An exposed strand edge poses a particular chemical problem: its backbone offers hydrogen bonds to almost any partner strand, so recognition depends on the side chains around it. Our site was such an edge, on fucolectin-1-like from the clam Mya arenaria, and the binder was a 66-residue minibinder. The structures and binding effects that follow, however plausible, were computed and never measured.

The target sequence: MMYKRMYTLCEIHGNTDANSQTTLNSEALGSVTIFKYKKGSDNLALHKYTQQSSQSAQDPDAVAGLAVDGENTTDYHEANPAPVGTFHCSHTAIDTPGQWWMVDLGDMFLVSSILVWGRDDCCWDERIKGLKAAVSVGVTGMQPCGKQFQGPTSENPFNFTCKPSLIGRFVKIYREDSMPISLCEVEIYS

The starting binder: MAILTIDLEEIFGPIDEDDYFLIIVRNEEGVYVLDSRNSNSAEFKLKSGKTLRMVLEGSILEITKS

A model of the two together, with the target as the first chain:
Amino acid sequence: MMYKRMYTLCEIHGNTDANSQTTLNSEALGSVTIFKYKKGSDNLALHKYTQQSSQSAQDPDAVAGLAVDGENTTDYHEANPAPVGTFHCSHTAIDTPGQWWMVDLGDMFLVSSILVWGRDDCCWDERIKGLKAAVSVGVTGMQPCGKQFQGPTSENPFNFTCKPSLIGRFVKIYREDSMPISLCEVEIYS
Amino acid sequence: MAILTIDLEEIFGPIDEDDYFLIIVRNEEGVYVLDSRNSNSAEFKLKSGKTLRMVLEGSILEITKS
């Protein structure tokens, strides 16, 4: 990604009120990437590429991307059977250890806050309580962000605050038990 | 010795007090970071024995390896 950039002048970026970046390549220094960001910047996760460790067999359309589609409704789906693509939340498989959900921010960002809307129409203890967050530069080297969430439903949405802020491209929401994960929206801020 | 000097206003346009910069140098020796929220400079000793130094003063970023 960064190390493939040419040593060239930057492309034209947006105005000073938006997050932007440039990459310069130097044989002597390597890849130099410079991010400019503002306090209270836009949600970095919106419409970004997502994956999850497993997929609910019962609800194959509860895909990872539903957590970054900009809809934060925390009711998993309507009471009646919904058409394909009307789930509001992602869902991993049940009874599988090592569950995670992940977003690829597409580039390197400073991550300060991860705001999560968990599924809360049922099953809070089995889907939401116990979640952890982490940030990484690459596919390995995950760095924890904030503390394991143990709060009740009344704390939905809840926040993982990275102290200090973490540099990364990948953000993971995970748990260490065998319970699934069901996320309705994840917003990520620098 | 290598030197890279960059005027961030030439790249990003006018900057103000609500603008922060994150500078990442990635090479064969590792990943090195200057975060302007924490400091306007950083210095790292590389495996080669050289020093990588980054300094941001106003809009001028200077990166050296010596």

In the starting model, the binder's second strand paired with target residues S31 to Y37, while its first strand and helix covered the target's L24, L29 and I34. Each variant was built on the current lead and compared with it.

## A2Y and K65Y

With A2Y and K65Y, in the binder's two terminal strands, predicted affinity was essentially unchanged. A2 had only grazed the target; Y2 packed against its K4, A28 and L29 and hydrogen-bonded to its S26. Y65 traded lysine's hydrogen bond to the target's A28 backbone for packing on L29. The pose shifted, and neither swap was kept.

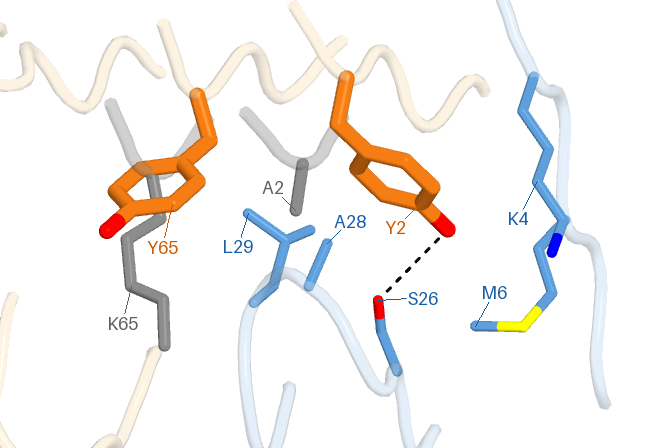
A2Y and K65Y near target K4, S26, A28 and L29, with old side chains gray, new ones orange and target residues blue. Here and below, any dashes link polar atoms that lie close in one sampled model; the description keeps to bonds found in a majority of the models.

## I24F

I24F, in the pairing strand, improved the modelled interface and became the current lead. Both residues made backbone hydrogen bonds with target T33 and packed on F35, but phenylalanine also reached the target's F109, L110 and I167 as the pose adjusted. The larger ring probably covered this hydrophobic patch more fully.

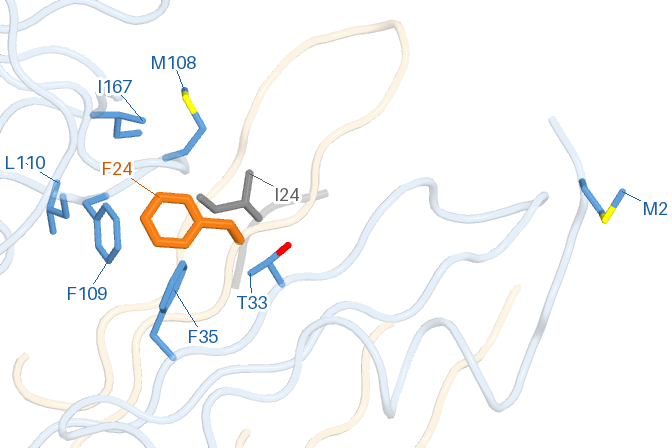
I24F with target T33, F35, F109, L110 and I167.

## F24N

Predicted affinity was lower with F24N. Asparagine preserved the backbone pairing with target T33 but lost all of the ring's packing, presumably being too small and polar for that surface. F24 stayed.

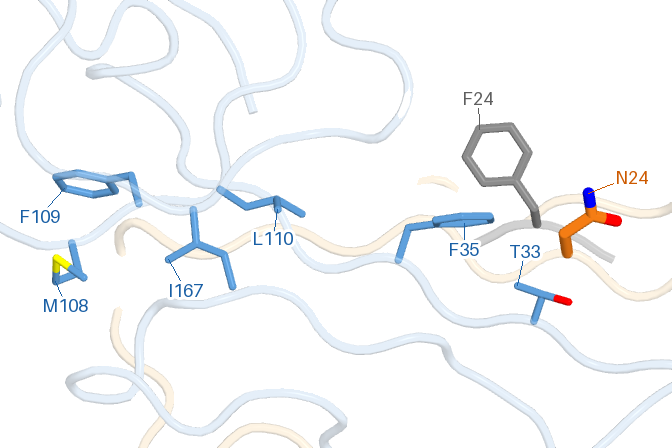
F24N beside target T33, F35, L110 and I167.

## I23M

One position earlier, I23M made the modelled interface deteriorate and was dropped. Both side chains packed on target I34, so the contacts offered no explanation. Isoleucine's branched, strand-favoring shape may have suited the position better than flexible methionine.

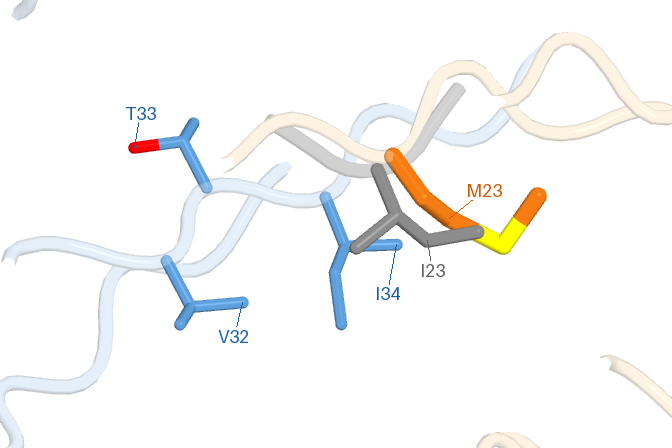
I23M alongside target V32, T33 and I34.

## L52E

L52E, in the binder's fifth strand, gave higher predicted affinity and became the current lead. Leucine had brushed target L29, whereas glutamate made no lasting contact. The pose moved: binder L22 and V25 gained packing on target I167 and V32, and binder D35 a hydrogen bond to target Y37, while other contacts were lost. Any benefit was probably indirect.

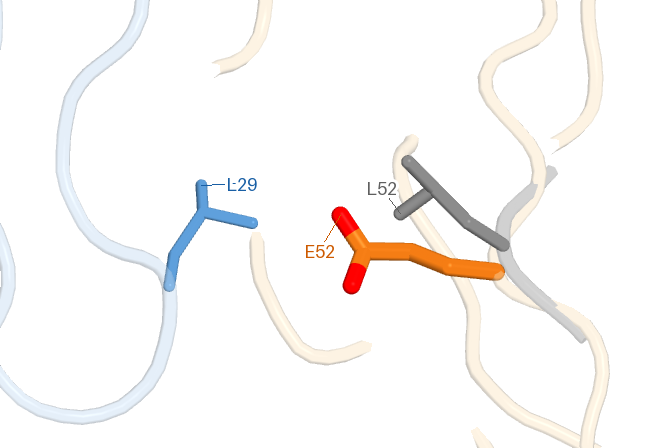
L52E near target L29, with the old binder superimposed on the new pose.

## E52R

Reversing that charge with E52R made predicted affinity much lower, and E52 was retained. Neither residue steadily touched the target, but the pose shifted and binder D35 and R37 lost their hydrogen bonds to target Y37. A longer-range preference for negative charge would fit leucine, glutamate and arginine alike, though that remained an inference.

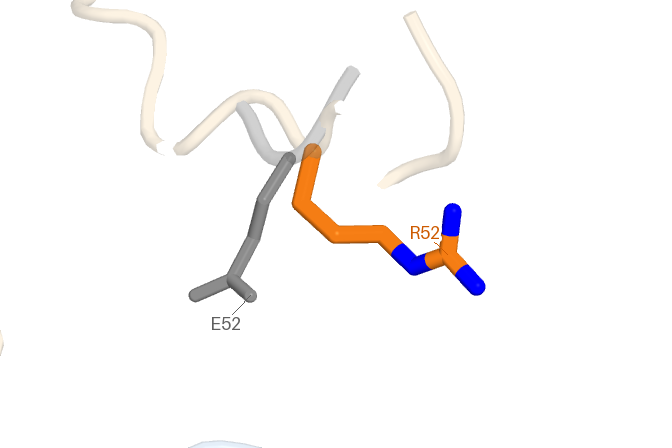
E52R, with the old binder laid onto the new pose and no target residue near enough to draw.

## F21L

The modelled interface deteriorated sharply with F21L, in the pairing strand, and the swap was discarded. Leucine still packed on target K36, but the binder moved and its L22 lost contact with target Y37. Perhaps the flat ring better supported the lysine's long hydrocarbon stem, or the binder's own core.

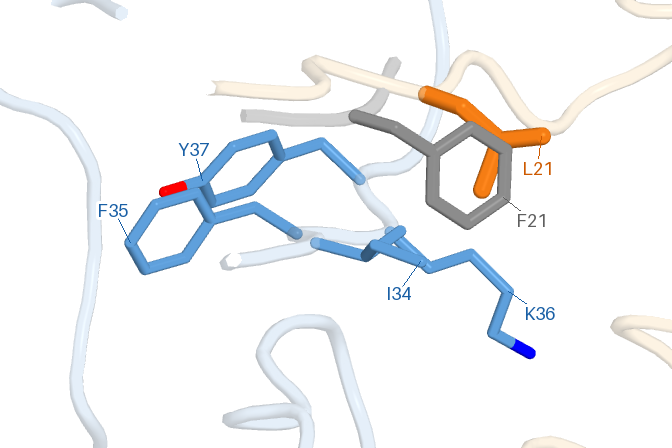
F21L with target I34, F35, K36 and Y37.

## D35E

D35E, in the binder's third strand, lowered predicted affinity and was not kept. Aspartate had both packed against and hydrogen-bonded to target Y37; glutamate, in a shifted pose, held no stable contact. One extra methylene apparently misplaced the carboxylate.

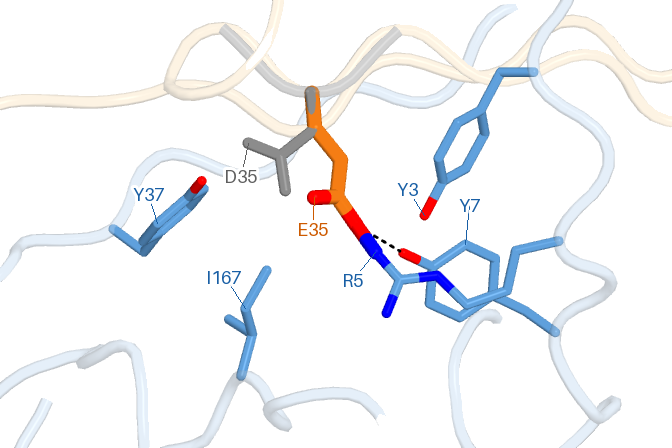
D35E near target Y3, R5, Y7 and Y37.

## I23V and R26A

Together, I23V and R26A left predicted affinity far lower, so the current lead stood. Both trimmed the pairing strand, yet V23 still packed on target I34 and A26 kept the backbone pairing with target S31. The pose changed and hydrogen bonds to target Y37 disappeared, but the two swaps' effects could not be separated.

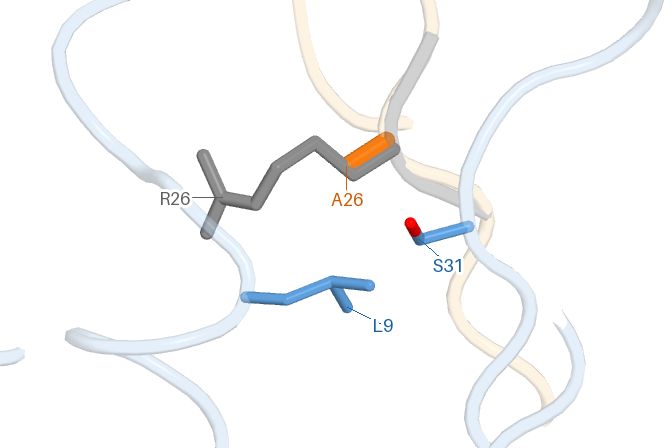
R26A near target L9 and S31, with the old binder overlaid on the new pose.

## L61V

L61V, in the binder's sixth strand, left the modelled interface about as good as before and was not carried forward. Leucine had only skimmed target V32 and I34, and the shorter valine lost even that. So marginal a contact seemed dispensable.

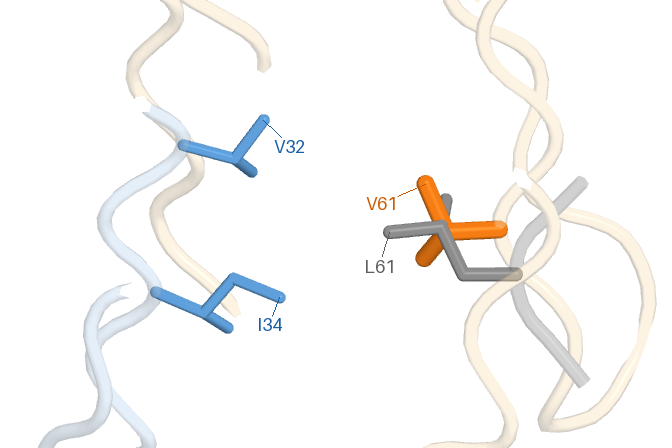
L61V facing target V32 and I34.

## D35N

With D35N, predicted affinity was much lower, and D35 remained. Asparagine kept the hydrogen bond to target Y37 but lost the packing, and carried no charge. Taken with glutamate, this suggested that the position needed both aspartate's short reach and its negative charge.

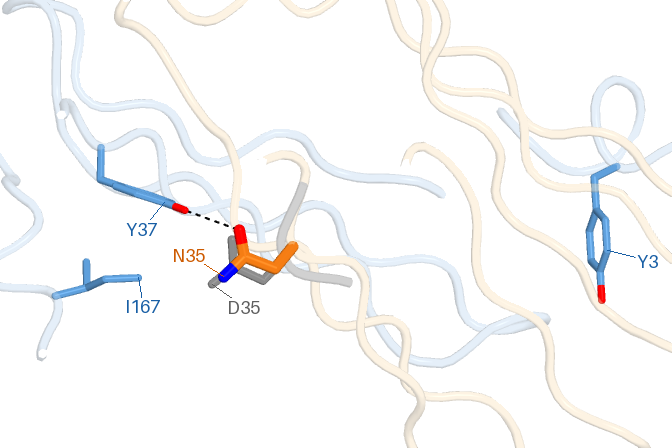
D35N with target Y3, Y37 and I167.

## Y20F

Y20F, early in the pairing strand, caused the modelled interface to deteriorate markedly and was set aside. Phenylalanine retained the backbone pairing with target Y37 and the packing on Y37 and K39, even adding K38. Binder D35 and R37, however, lost their hydrogen bonds to target Y37. The hydroxyl seemed to matter, although the local contacts did not show why.

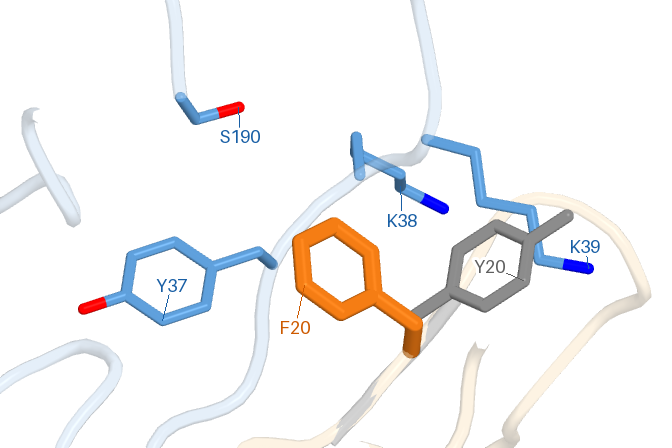
Y20F among target Y37, K38, K39 and S190, with the old binder superimposed on the new pose.

## F24M

Predicted affinity fell steeply with F24M, so phenylalanine stayed. In the current lead, the ring packed on target F35; methionine touched T33 and I167 as well, but the pose shifted and several contacts with target Y37 vanished. Alongside isoleucine and asparagine, this pointed to a preference for a rigid aromatic ring over hydrophobicity alone.

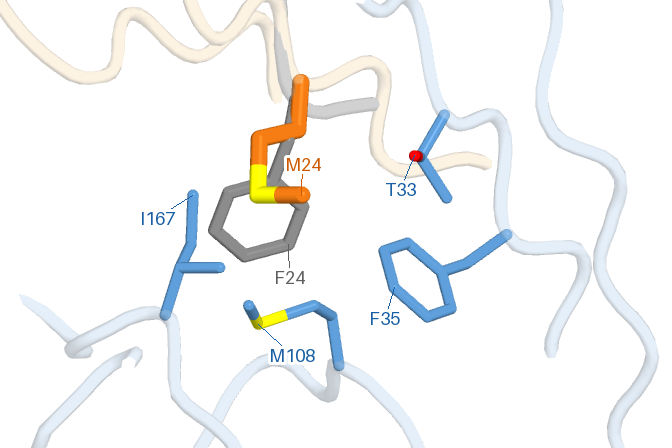
F24M near target T33, F35 and I167, with the old binder laid onto the new pose.

## L4F

L4F, in the binder's first strand, made no appreciable difference to predicted affinity and was not adopted. Leucine had lightly touched target V32, whereas phenylalanine packed on the target's L24 and L29. As with the terminal tyrosines, added bulk near L29 brought contacts without evident benefit.

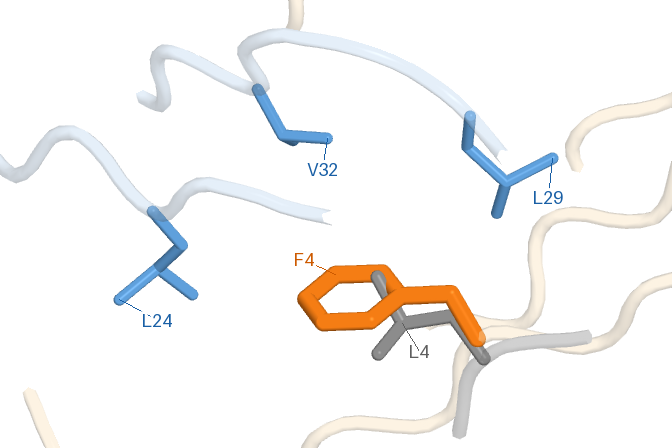
L4F with target L24, L29 and V32.

## A2S and D19V

The modelled interface improved with A2S and D19V, and this variant became the current lead. Neither residue at binder position 2 held on to the target. At the start of the pairing strand, valine kept aspartate's packing on target K36 but gave up its salt bridge to K38. Binder L22 and F24 gained packing on target Y3, and L22 also on M6. Valine's preference for strands may have helped, but neither swap was tested alone.

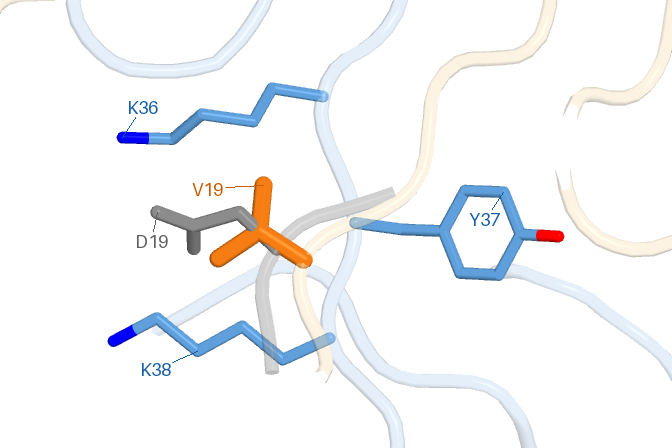
D19V beside target K36, Y37 and K38.

## S36T and E52L

Combining S36T with E52L made predicted affinity far lower, and both were discarded. Binder loop position 36 had no steady target contact either way, and both residues at 52 just brushed target L29. Elsewhere, binder L22 lost its packing on target M6 and I167. The result agreed with the earlier preference for glutamate, although threonine could have contributed.

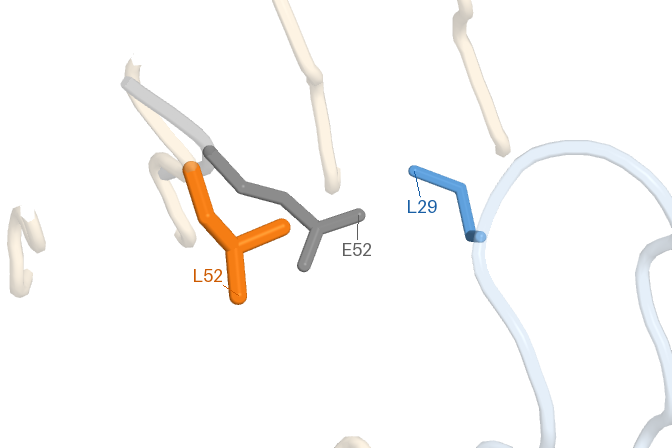
E52L near target L29, with the old binder overlaid on the new pose.

## What the target asked for

The best design carried A2S, D19V, I24F and L52E. Its predicted affinity was far higher than the starting binder's, and its interface was modelled with confidence.

Its sequence: MSILTIDLEEIFGPIDEDVYFLIFVRNEEGVYVLDSRNSNSAEFKLKSGKTERMVLEGSILEITKS

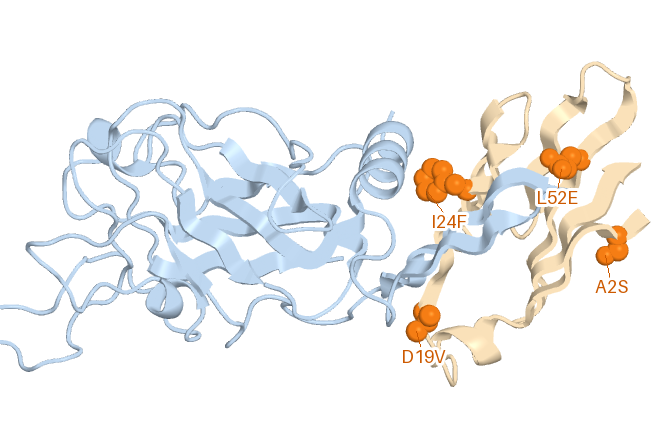
The whole final complex, with the target pale blue, the binder pale orange and side chains that differ from the start as orange spheres.

The predictions favored a binder strand paired through positions 20, 22, 24 and 26 with target Y37, F35, T33 and S31. Along it, they preferred tyrosine at 20, phenylalanine at 21 against target K36, isoleucine at 23 against target I34, and phenylalanine at 24, which finally sat against the target's Y3, Y7 and F35. Binder L22 and F12 packed broadly but were never varied, and binder R26, never varied alone, formed a salt bridge with target E11.

Beyond that strand, the models favored aspartate at binder position 35, hydrogen-bonded to target Y3 and Y37, and glutamate at 52 despite its minimal contact. Valine at 19, paired with serine at 2, showed that the salt bridge to target K38 could be spared. Extra aromatic bulk near target L29 earned nothing. The predictions argued against replacing the pairing strand's rings with non-aromatic side chains, removing the hydroxyl at 20, lengthening or neutralizing D35, and placing arginine at 52.